The target is a DUF905 domain-containing protein from Enterobacteriaceae.

Target sequence: MTAQKEKGKSLLPAGPFTRQQAEYVTAAYRNIFIEDDQGSHFRLALRDADGRILWRAWNFEPEAGTGLNAYIRDYGIQQGPLSLPRS

Starting nanobody, numbered sequentially along the chain: EVQLQASGGGFVQPGGSLRLSCAASGYGFSSYMIGWFRQAPGKEREFVSAIGSGSSRKTYYADSVKGRFTISRDNSKNTVYLQMNSLRAEDTATYYCAPLGSGGYYVPYDDDAYWGQGTQVTVSS

A model of the two together, with the target as the first chain:
């Protein structure tokens, strides 16, 4: 069974997301970080070159992935092929 | 656009209680998930609690406050409340309320205007 995203580049589900999904995103993009990490609750933040937050969402927000995916598409800076940390 | 104002802070002894209020002005209050955050001197701002919009009104709590804090909302008064019981010295902070999950293409996220003034809670004997 092949799970492919043939339309759009959605890394996250439209709503809340898991830690594993968040870790995949931070490994794929060098300007996206897990922050305010309290174990069961944390946020993903997409930051610019000056460190300012362009967008963020906590893992439990009902539309978290929709907003994050849009900002990742427009402002995410992908890692190189061998620069991704394994987690 | 909704504007939020936190209030209700004060001085309280350990084990005591306070109720914070987050009153909205402007338009669209009932559409926003509302969150409480806090910041102690020298520390990063951290998530405390949140309550969903609409009829679902699902609630969320930081692990450190579960069982002690209760969030609620009254859409007829455009207000979210944070009932804080069994307060500890570690709860001392400035508390802020802010809209979460607000959709669209614009929200200033790390701006003083987004966070506002906050309300001070001091827990000491």
């Amino acid at each position: 069974m092949t799970a492919q995203k043939e339309k759009g580049k959605s890394l996250l589900p439209a709503g809340p997301f898991t830690r594993q999904q968040a870790e995949y995103v931070t490994a794929a993009y060098r300007n996206i970080f897990i922050e305010d990490d309290q174990g069961s609750h944390f946020r993903l933040a997409l930051r610019d070159a000056d460190g300012r937050i362009l967008w963020r969402a906590w893992n439990f927000e009902p539309e978290a992935g929709t907003g994050l995916n849009a900002y990742i598409r427009d402002y995410g800076i992908q890692q190189g092929p061998l620069s991704l940390p394994r987690s | 656009e909704v504007q939020l104002q936190a209030s209700g802070g004060g001085f309280v002894q350990p084990g005591g209680s306070l109720r914070l209020s987050c009153a909205a002005s402007g338009y669209g209050f009932s559409s926003y998930m509302i969150g409480w955050f806090r910041q102690a001197p020298g520390k990063e701002r951290e998530f405390v609690s949140a309550i969903g919009s609409g009829s679902s009104r699902k609630t969320y709590y930081a692990d450190s406050v579960k069982g002690r804090f209760t969030i609620s909302r009254d859409n007829s008064k455009n207000t979210v409340y944070l009932q804080m019981n069994s307060l500890r010295a570690e709860d001392t902070a400035t508390y802020y309320c802010a809209p979460l999950g607000s959709g669209g293409y614009y929200v200033p996220y790390d701006d003083d205007a987004y966070w506002g003034q906050g309300t001070q809670v001091t827990v000491s004997s």

Every structure and outcome described here was computed, and none was measured.

## Design 1: D110E and Y114W

One would expect the D110E, Y114W variant to bind more weakly than the starting nanobody, which served as the first template and remained so. In its CDR3 loop, D110 had rested against target I53, and Y114 had hydrogen-bonded to target R56. The variant could not be placed reliably on the target. Tryptophan lacks tyrosine's hydroxyl and glutamate is longer than aspartate, so either swap might have spoiled the fit.

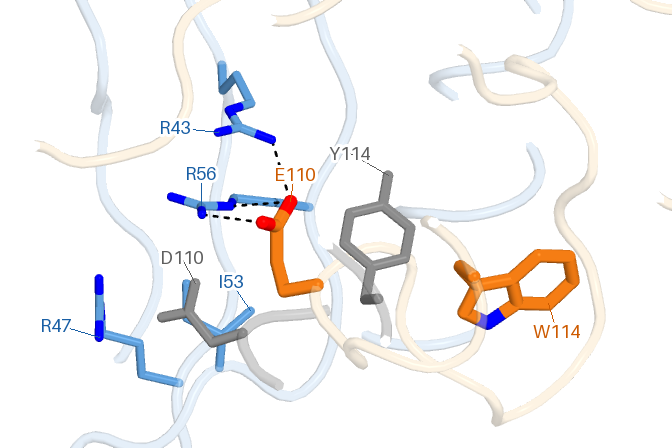
D110E and Y114W with target R43, R47, I53 and R56, showing old side chains in gray, new ones in orange and target residues in blue. The close-ups each come from a single predicted structure, whose polar contacts are dashed; only those that persist from model to model count as bonds in the text.

## Design 2: L100P and Y109A

With L100P and Y109A, predicted binding deteriorated. In the template's CDR3, L100 packed against target W58, while Y109 only grazed target I53 and L54. No dependable pose emerged for the variant. Proline restricts the backbone and alanine removes a whole ring, but their effects could not be separated.

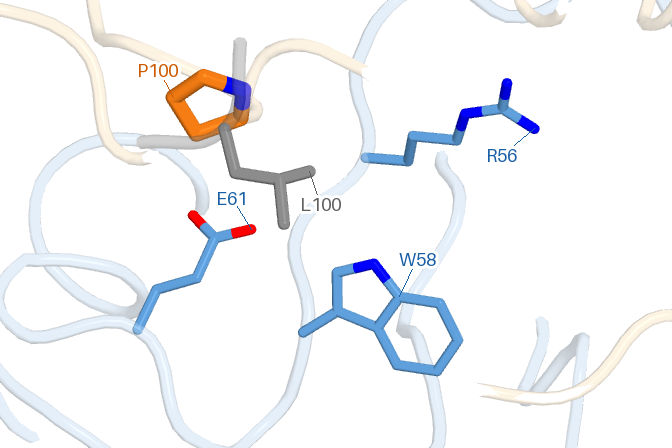
The L100P swap with target R56, W58 and E61.

## Design 3: G101D

Once G101D was in the sequence, predicted affinity was lower. Binder G101, in CDR3, had formed a backbone hydrogen bond with target E61. The variant's placement was uncertain, but a glycine this close to the target may have left little room for a side chain, especially one sharing the charge of E61.

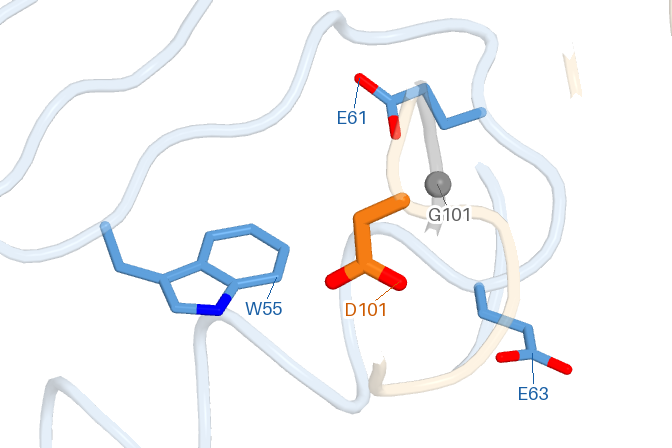
G101D, with the variant laid onto the template's pose, near target W55, E61 and E63.

## Design 4: Y109F

The Y109F variant was expected to bind more weakly than the template. The swap removed only a hydroxyl from a binder residue that scarcely reached target I53 and L54, yet the model no longer settled on a pose. Those faint contacts did not explain the loss.

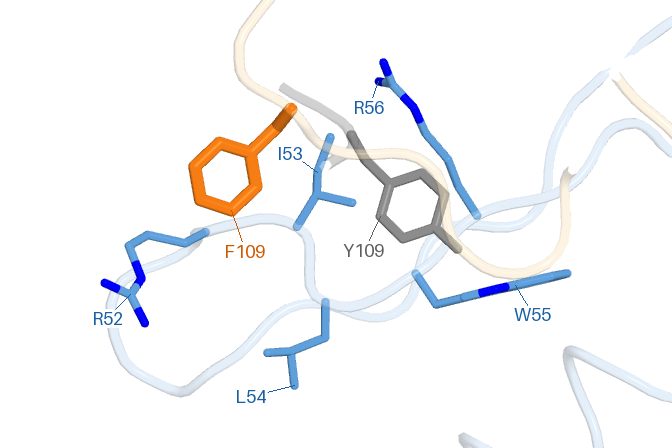
Y109F with target R52, I53, L54, W55 and R56.

## Design 5: Y114D

For the Y114D variant, modelled binding worsened. Binder Y114 had hydrogen-bonded to target R56, and the variant gave no trustworthy complex. Aspartate can pair with arginine, but may have been too short to do so here. Together with the earlier tryptophan variant, this suggested that tyrosine's particular reach and hydroxyl suited this template.

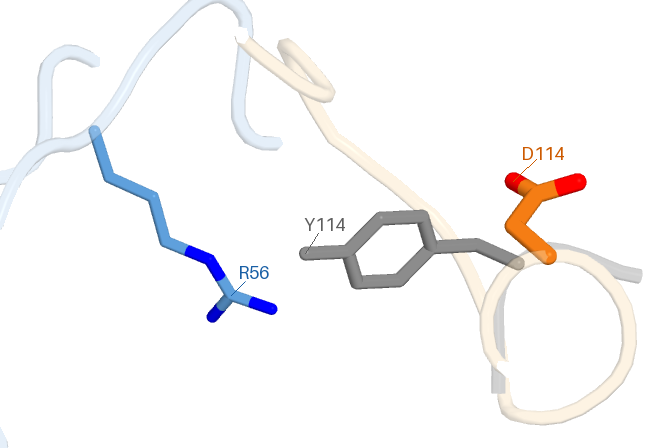
Y114D with target R56.

## Design 6: L100V

With L100V in place, computed affinity fell. Valine kept binder position 100 hydrophobic, but it is a carbon smaller than the leucine that had leaned on target W58. It may have filled the space less well, although no pose was firm enough to show this.

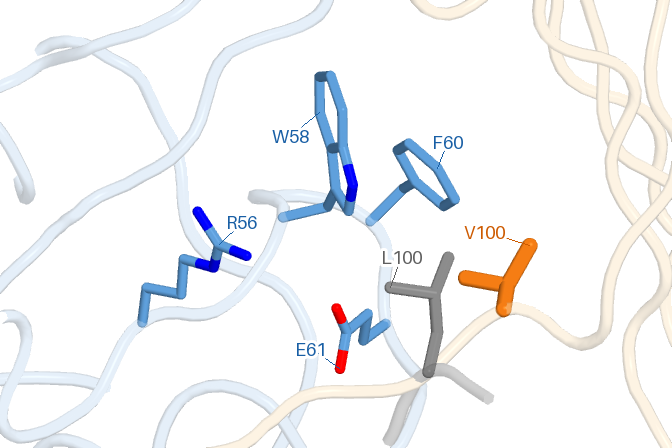
L100V with target R56, W58, F60 and E61.

## Design 7: L100I and Y109D

One would expect the L100I, Y109D variant to bind more tightly, and it became the template. The pose shifted. Where binder L100 had packed on target W58, I100 lay against F60 and E61. Binder D109 traded tyrosine's glancing contacts for salt bridges with target R43 and R56, though it also came close to the like-charged target D36.

Elsewhere, binder V107 gained a backbone hydrogen bond to target R56. The backbone hydrogen bonds from binder F47 to target D36 and from binder G101 to target E61 disappeared, as did the packing of binder D110 on target I53. Pairing an acid with arginines was a plausible source of the gain, but this design could not divide the credit between its swaps.

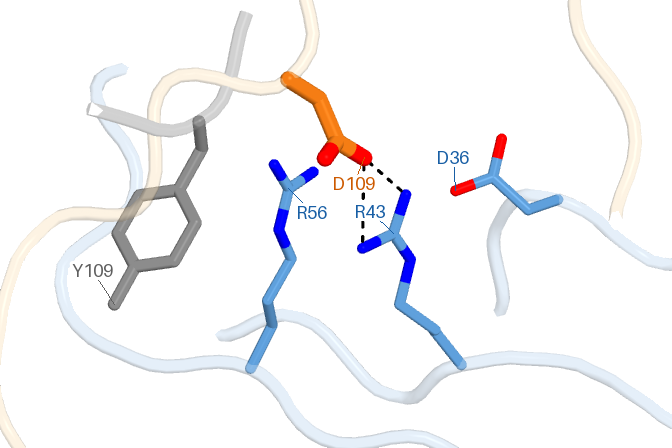
Y109D, with the old binder laid onto the new pose, near target D36, R43 and R56.

## Design 8: D109Q

Predicted binding deteriorated for the D109Q variant, which had no convincing pose. Neutral glutamine would avoid repulsion from target D36, but could not keep the salt bridges with target R43 and R56. This lone swap suggested that the attraction to the arginines was worth more than the nearby acid cost.

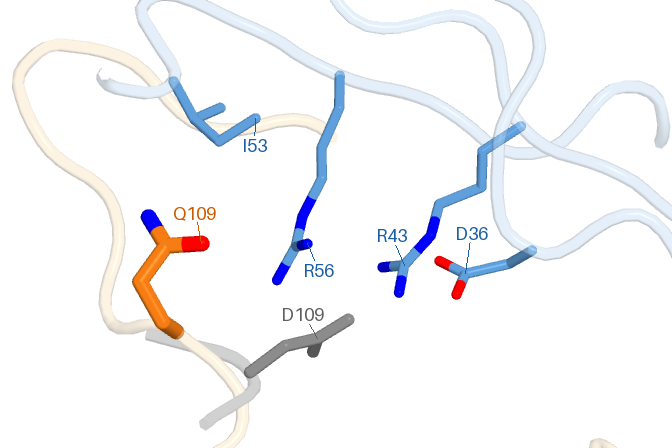
D109Q with target D36, R43, I53 and R56.

## Design 9: G104D and D109L

Once G104D and D109L were in the sequence, predicted affinity was far lower. Binder G104, in CDR3, had only brushed target W55, whereas D109 had paired with target R43 and R56. The variant found no reliable position. Leucine offers those arginines no charge, which probably hurt, though replacing the glycine may also have contributed.

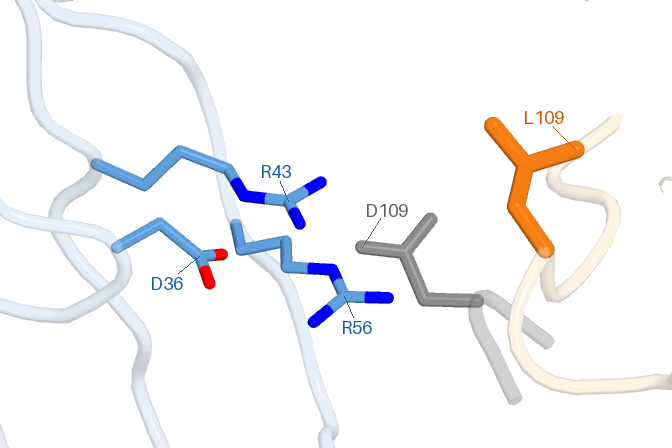
D109L, with the variant laid onto the template's pose, near target D36, R43 and R56.

## Design 10: M33R and G103W

The M33R, G103W variant was expected to bind much more weakly than the template. Binder M33, in CDR1, had packed against target F60 and P62, and G103, in CDR3, had lain at the edge of target W55. Without a credible pose, two explanations stayed open: arginine brought charge to a nonpolar contact, and tryptophan added great bulk to the loop.

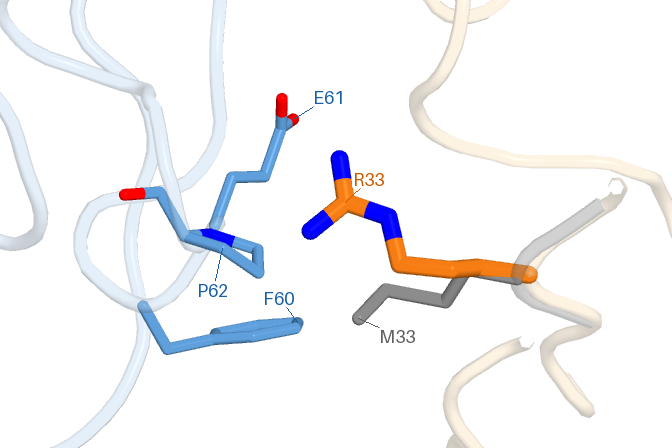
M33R, with the variant laid onto the template's pose, near target F60, E61 and P62.

## Design 11: G101L and G103N

For the G101L, G103N variant, computed binding worsened, and its placement was unresolved. These binder glycines had made only marginal contact with target E61 and W55, respectively. Glycine permits backbone angles that other residues resist, so they may have mattered more for the shape of CDR3 than for direct contact.

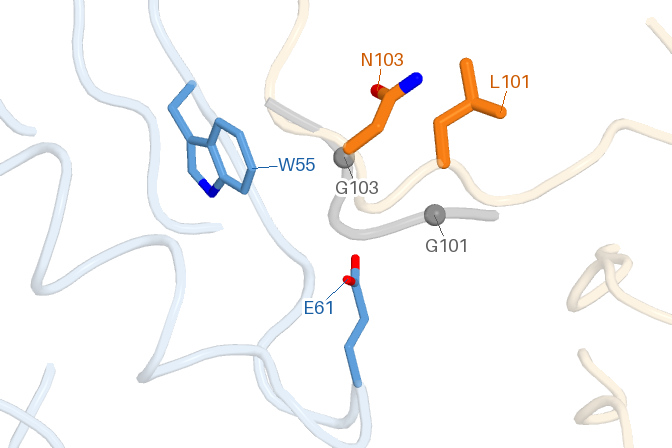
G101L and G103N, with the variant laid onto the template's pose, near target W55 and E61.

## Design 12: Y106N

With Y106N in the sequence, predicted affinity was higher, and the swap was carried forward. Binder Y106, in CDR3, had hardly reached target I53. N106 packed on target W55 and hydrogen-bonded both to the backbone of target R56 and to target E61. A compact amide can donate and accept hydrogen bonds, and it seemed to fit where the large ring had done little.

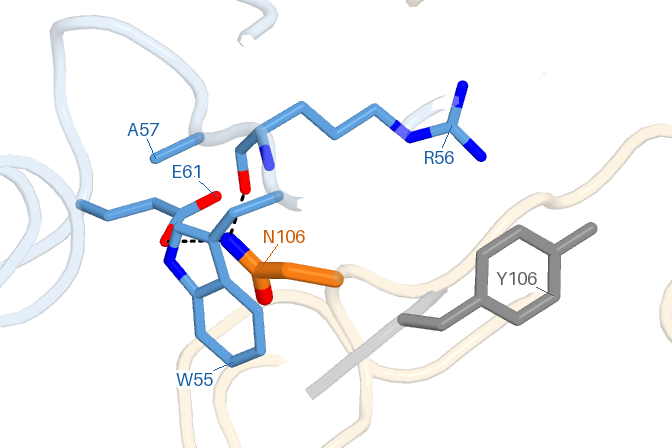
Y106N, with the old binder laid onto the new pose, near target W55, R56, A57 and E61.

## Design 13: S102A

One would expect the S102A variant to bind about as tightly as the template, and the swap was not kept. Binder S102, in CDR3, had skimmed target W55, E61 and E63, while alanine made no persistent contact. The serine hydroxyl apparently contributed little.

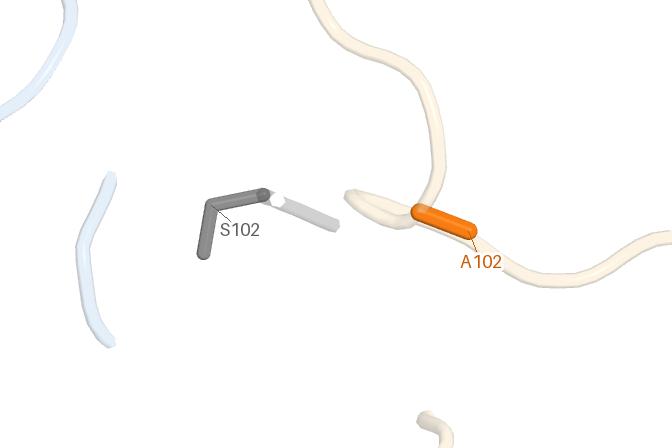
S102A, with the old binder laid onto the new pose and no target residue close enough to be drawn.

## Design 14: G104D and D109E

Modelled binding deteriorated with G104D and D109E. Binder G104 had no lasting target contact in this template, and D104 merely grazed target W55 and Y71. Binder E109 kept the salt bridges to target R43 and R56 but lost aspartate's packing against R56. Keeping the charge was therefore not enough in this pair, perhaps because glutamate was too long or because the loop needed its glycine.

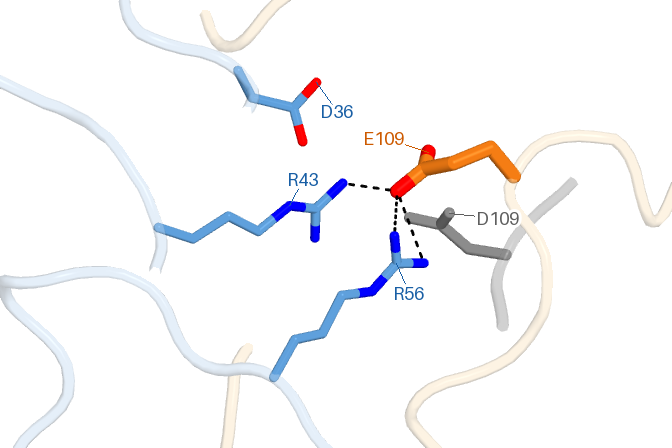
D109E with target D36, R43 and R56.

## Design 15: P108G

Once P108G was in the sequence, predicted affinity rose, and this variant became the template. Binder P108, in CDR3, had lightly touched target I53 and R56, and glycine made no stable contact at all. However, nearby binder D110 gained a salt bridge with target R56. Replacing rigid proline probably let the loop bring that acid into position, an example of a swap acting through a neighbor.

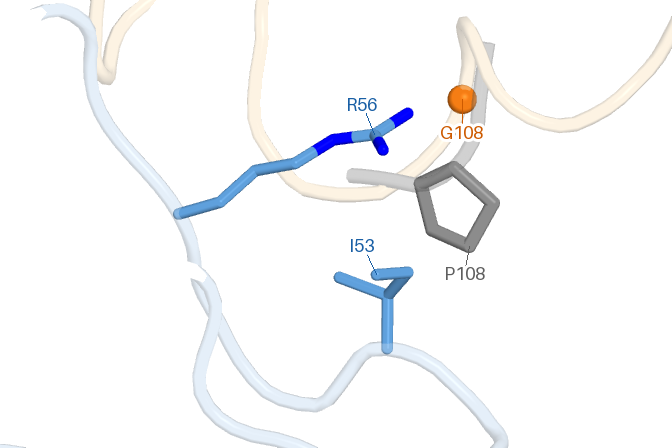
P108G with target I53 and R56.

## Design 16: I100S and G101I

The I100S, G101I variant was expected to bind far more weakly, and it could not be positioned with any certainty. Binder I100 had packed on target F60 and E61, with G101 just reaching E61. Serine gave up hydrophobic bulk, while isoleucine crowded a position where every replacement for glycine had accompanied a loss. Either could have been responsible.

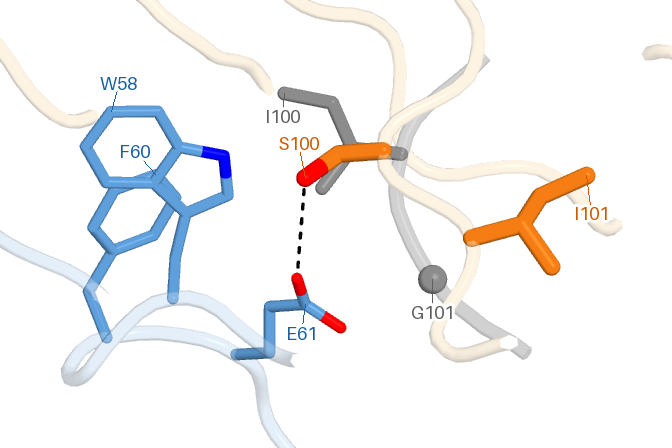
I100S and G101I with target W58, F60 and E61.

## Design 17: A50V

For the A50V variant, predicted binding deteriorated sharply. Binder A50, in CDR2, had packed against target F60, as had binder M33, F47, Y60 and I100. The variant yielded no reliable complex. Valine adds just two methyl groups, so the pocket around the target's ring was probably already snug.

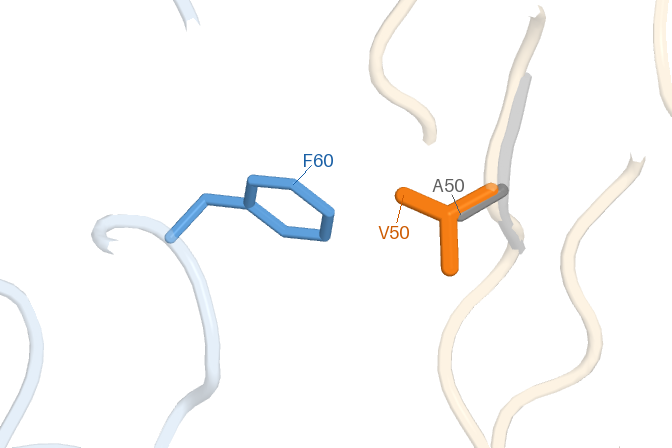
A50V, with the variant laid onto the template's pose, beside target F60.

## Design 18: D109G

With D109G in place, computed affinity was lower. Binder position 109 lost its salt bridges to target R43 and R56, keeping only a faint touch on R56, and binder D110 lost its own bridge to R56.

The pose shifted, so that binder I100 packed on target W58, and binder S102 packed on target A57 and made a backbone hydrogen bond to target E61. Binder E44 also escaped the like charge of target D36. These gains apparently did not make up for the missing salt bridges.

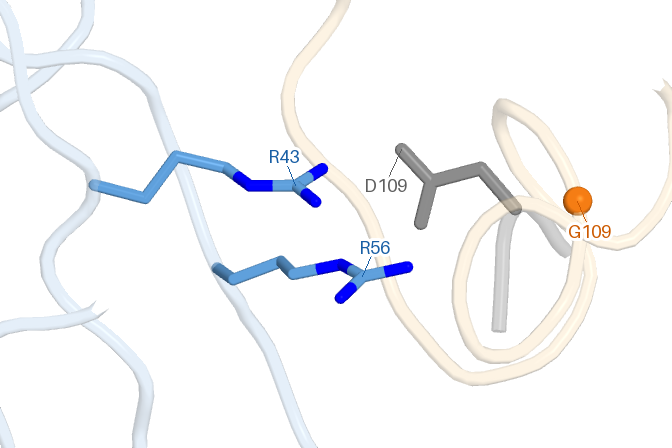
D109G with target R43 and R56.

## Design 19: V107P

One would expect the V107P variant to bind more weakly than the template. Binder V107, in CDR3, had packed against target I53, whereas proline held no regular contact. The salt bridge from binder D110 to target R56 also vanished, which relief of the repulsion between binder E44 and target D36 did not appear to offset. As at position 108, proline may have held the loop in a less suitable shape.

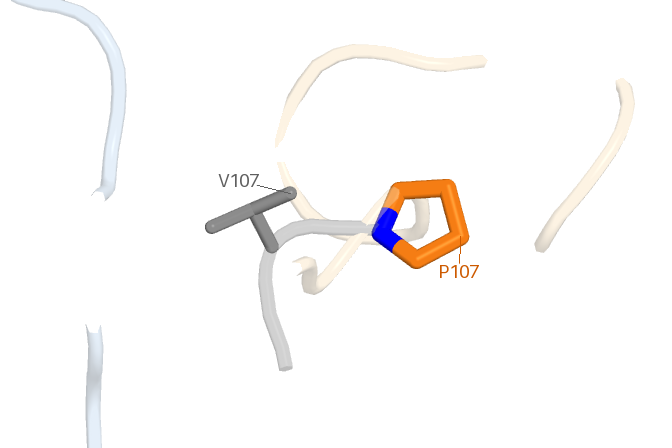
V107P, with the old binder laid onto the new pose and no target residue close enough to be drawn.

## The resulting nanobody

The best overall was design 15, carrying L100I, Y106N, P108G and Y109D. It was predicted to bind far better than the starting nanobody, although its modelled interface was only moderately certain.

Final sequence: EVQLQASGGGFVQPGGSLRLSCAASGYGFSSYMIGWFRQAPGKEREFVSAIGSGSSRKTYYADSVKGRFTISRDNSKNTVYLQMNSLRAEDTATYYCAPIGSGGYNVGDDDDAYWGQGTQVTVSS

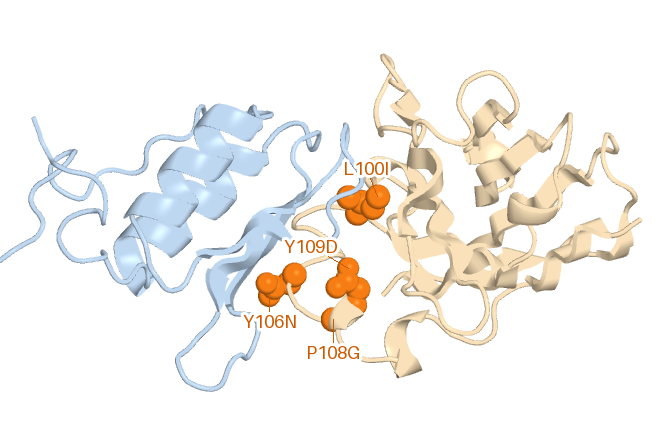
The whole final complex, with the target in pale blue, the binder in pale orange and the side chains that differ from the start as orange spheres.

## What the target wants from a binder

The predictions favored close, largely nonpolar packing around target F60 and W58. Binder M33, F47, A50, Y60 and I100 surrounded F60, while F37, F47 and Y105 met W58, with Y105 also hydrogen-bonding to it. Position 50 did best staying small, and position 100 was suited by a hydrophobic side chain of isoleucine's size. Framework residues added hydrogen bonds, from the F47 backbone to target Q38 and from D63 to target S40, though these positions were never varied.

They also favored acids facing target R43 and R56. Binder D109 paired with both, and D110 joined R56 once position 108 was glycine. Nearby, binder V107 supplied a hydrophobic partner for target I53. Asparagine suited binder position 106 against target W55, although its earlier hydrogen bonds were not retained in the final model.

The changes to avoid, by these predictions, were removing the charge at binder position 109, enlarging A50, shrinking residue 100, placing proline at 107 or 108, and replacing G101 or Y114, the last tested only in the starting design. Binder G103 and G104 also seemed safer left alone, though they were only ever changed alongside other residues.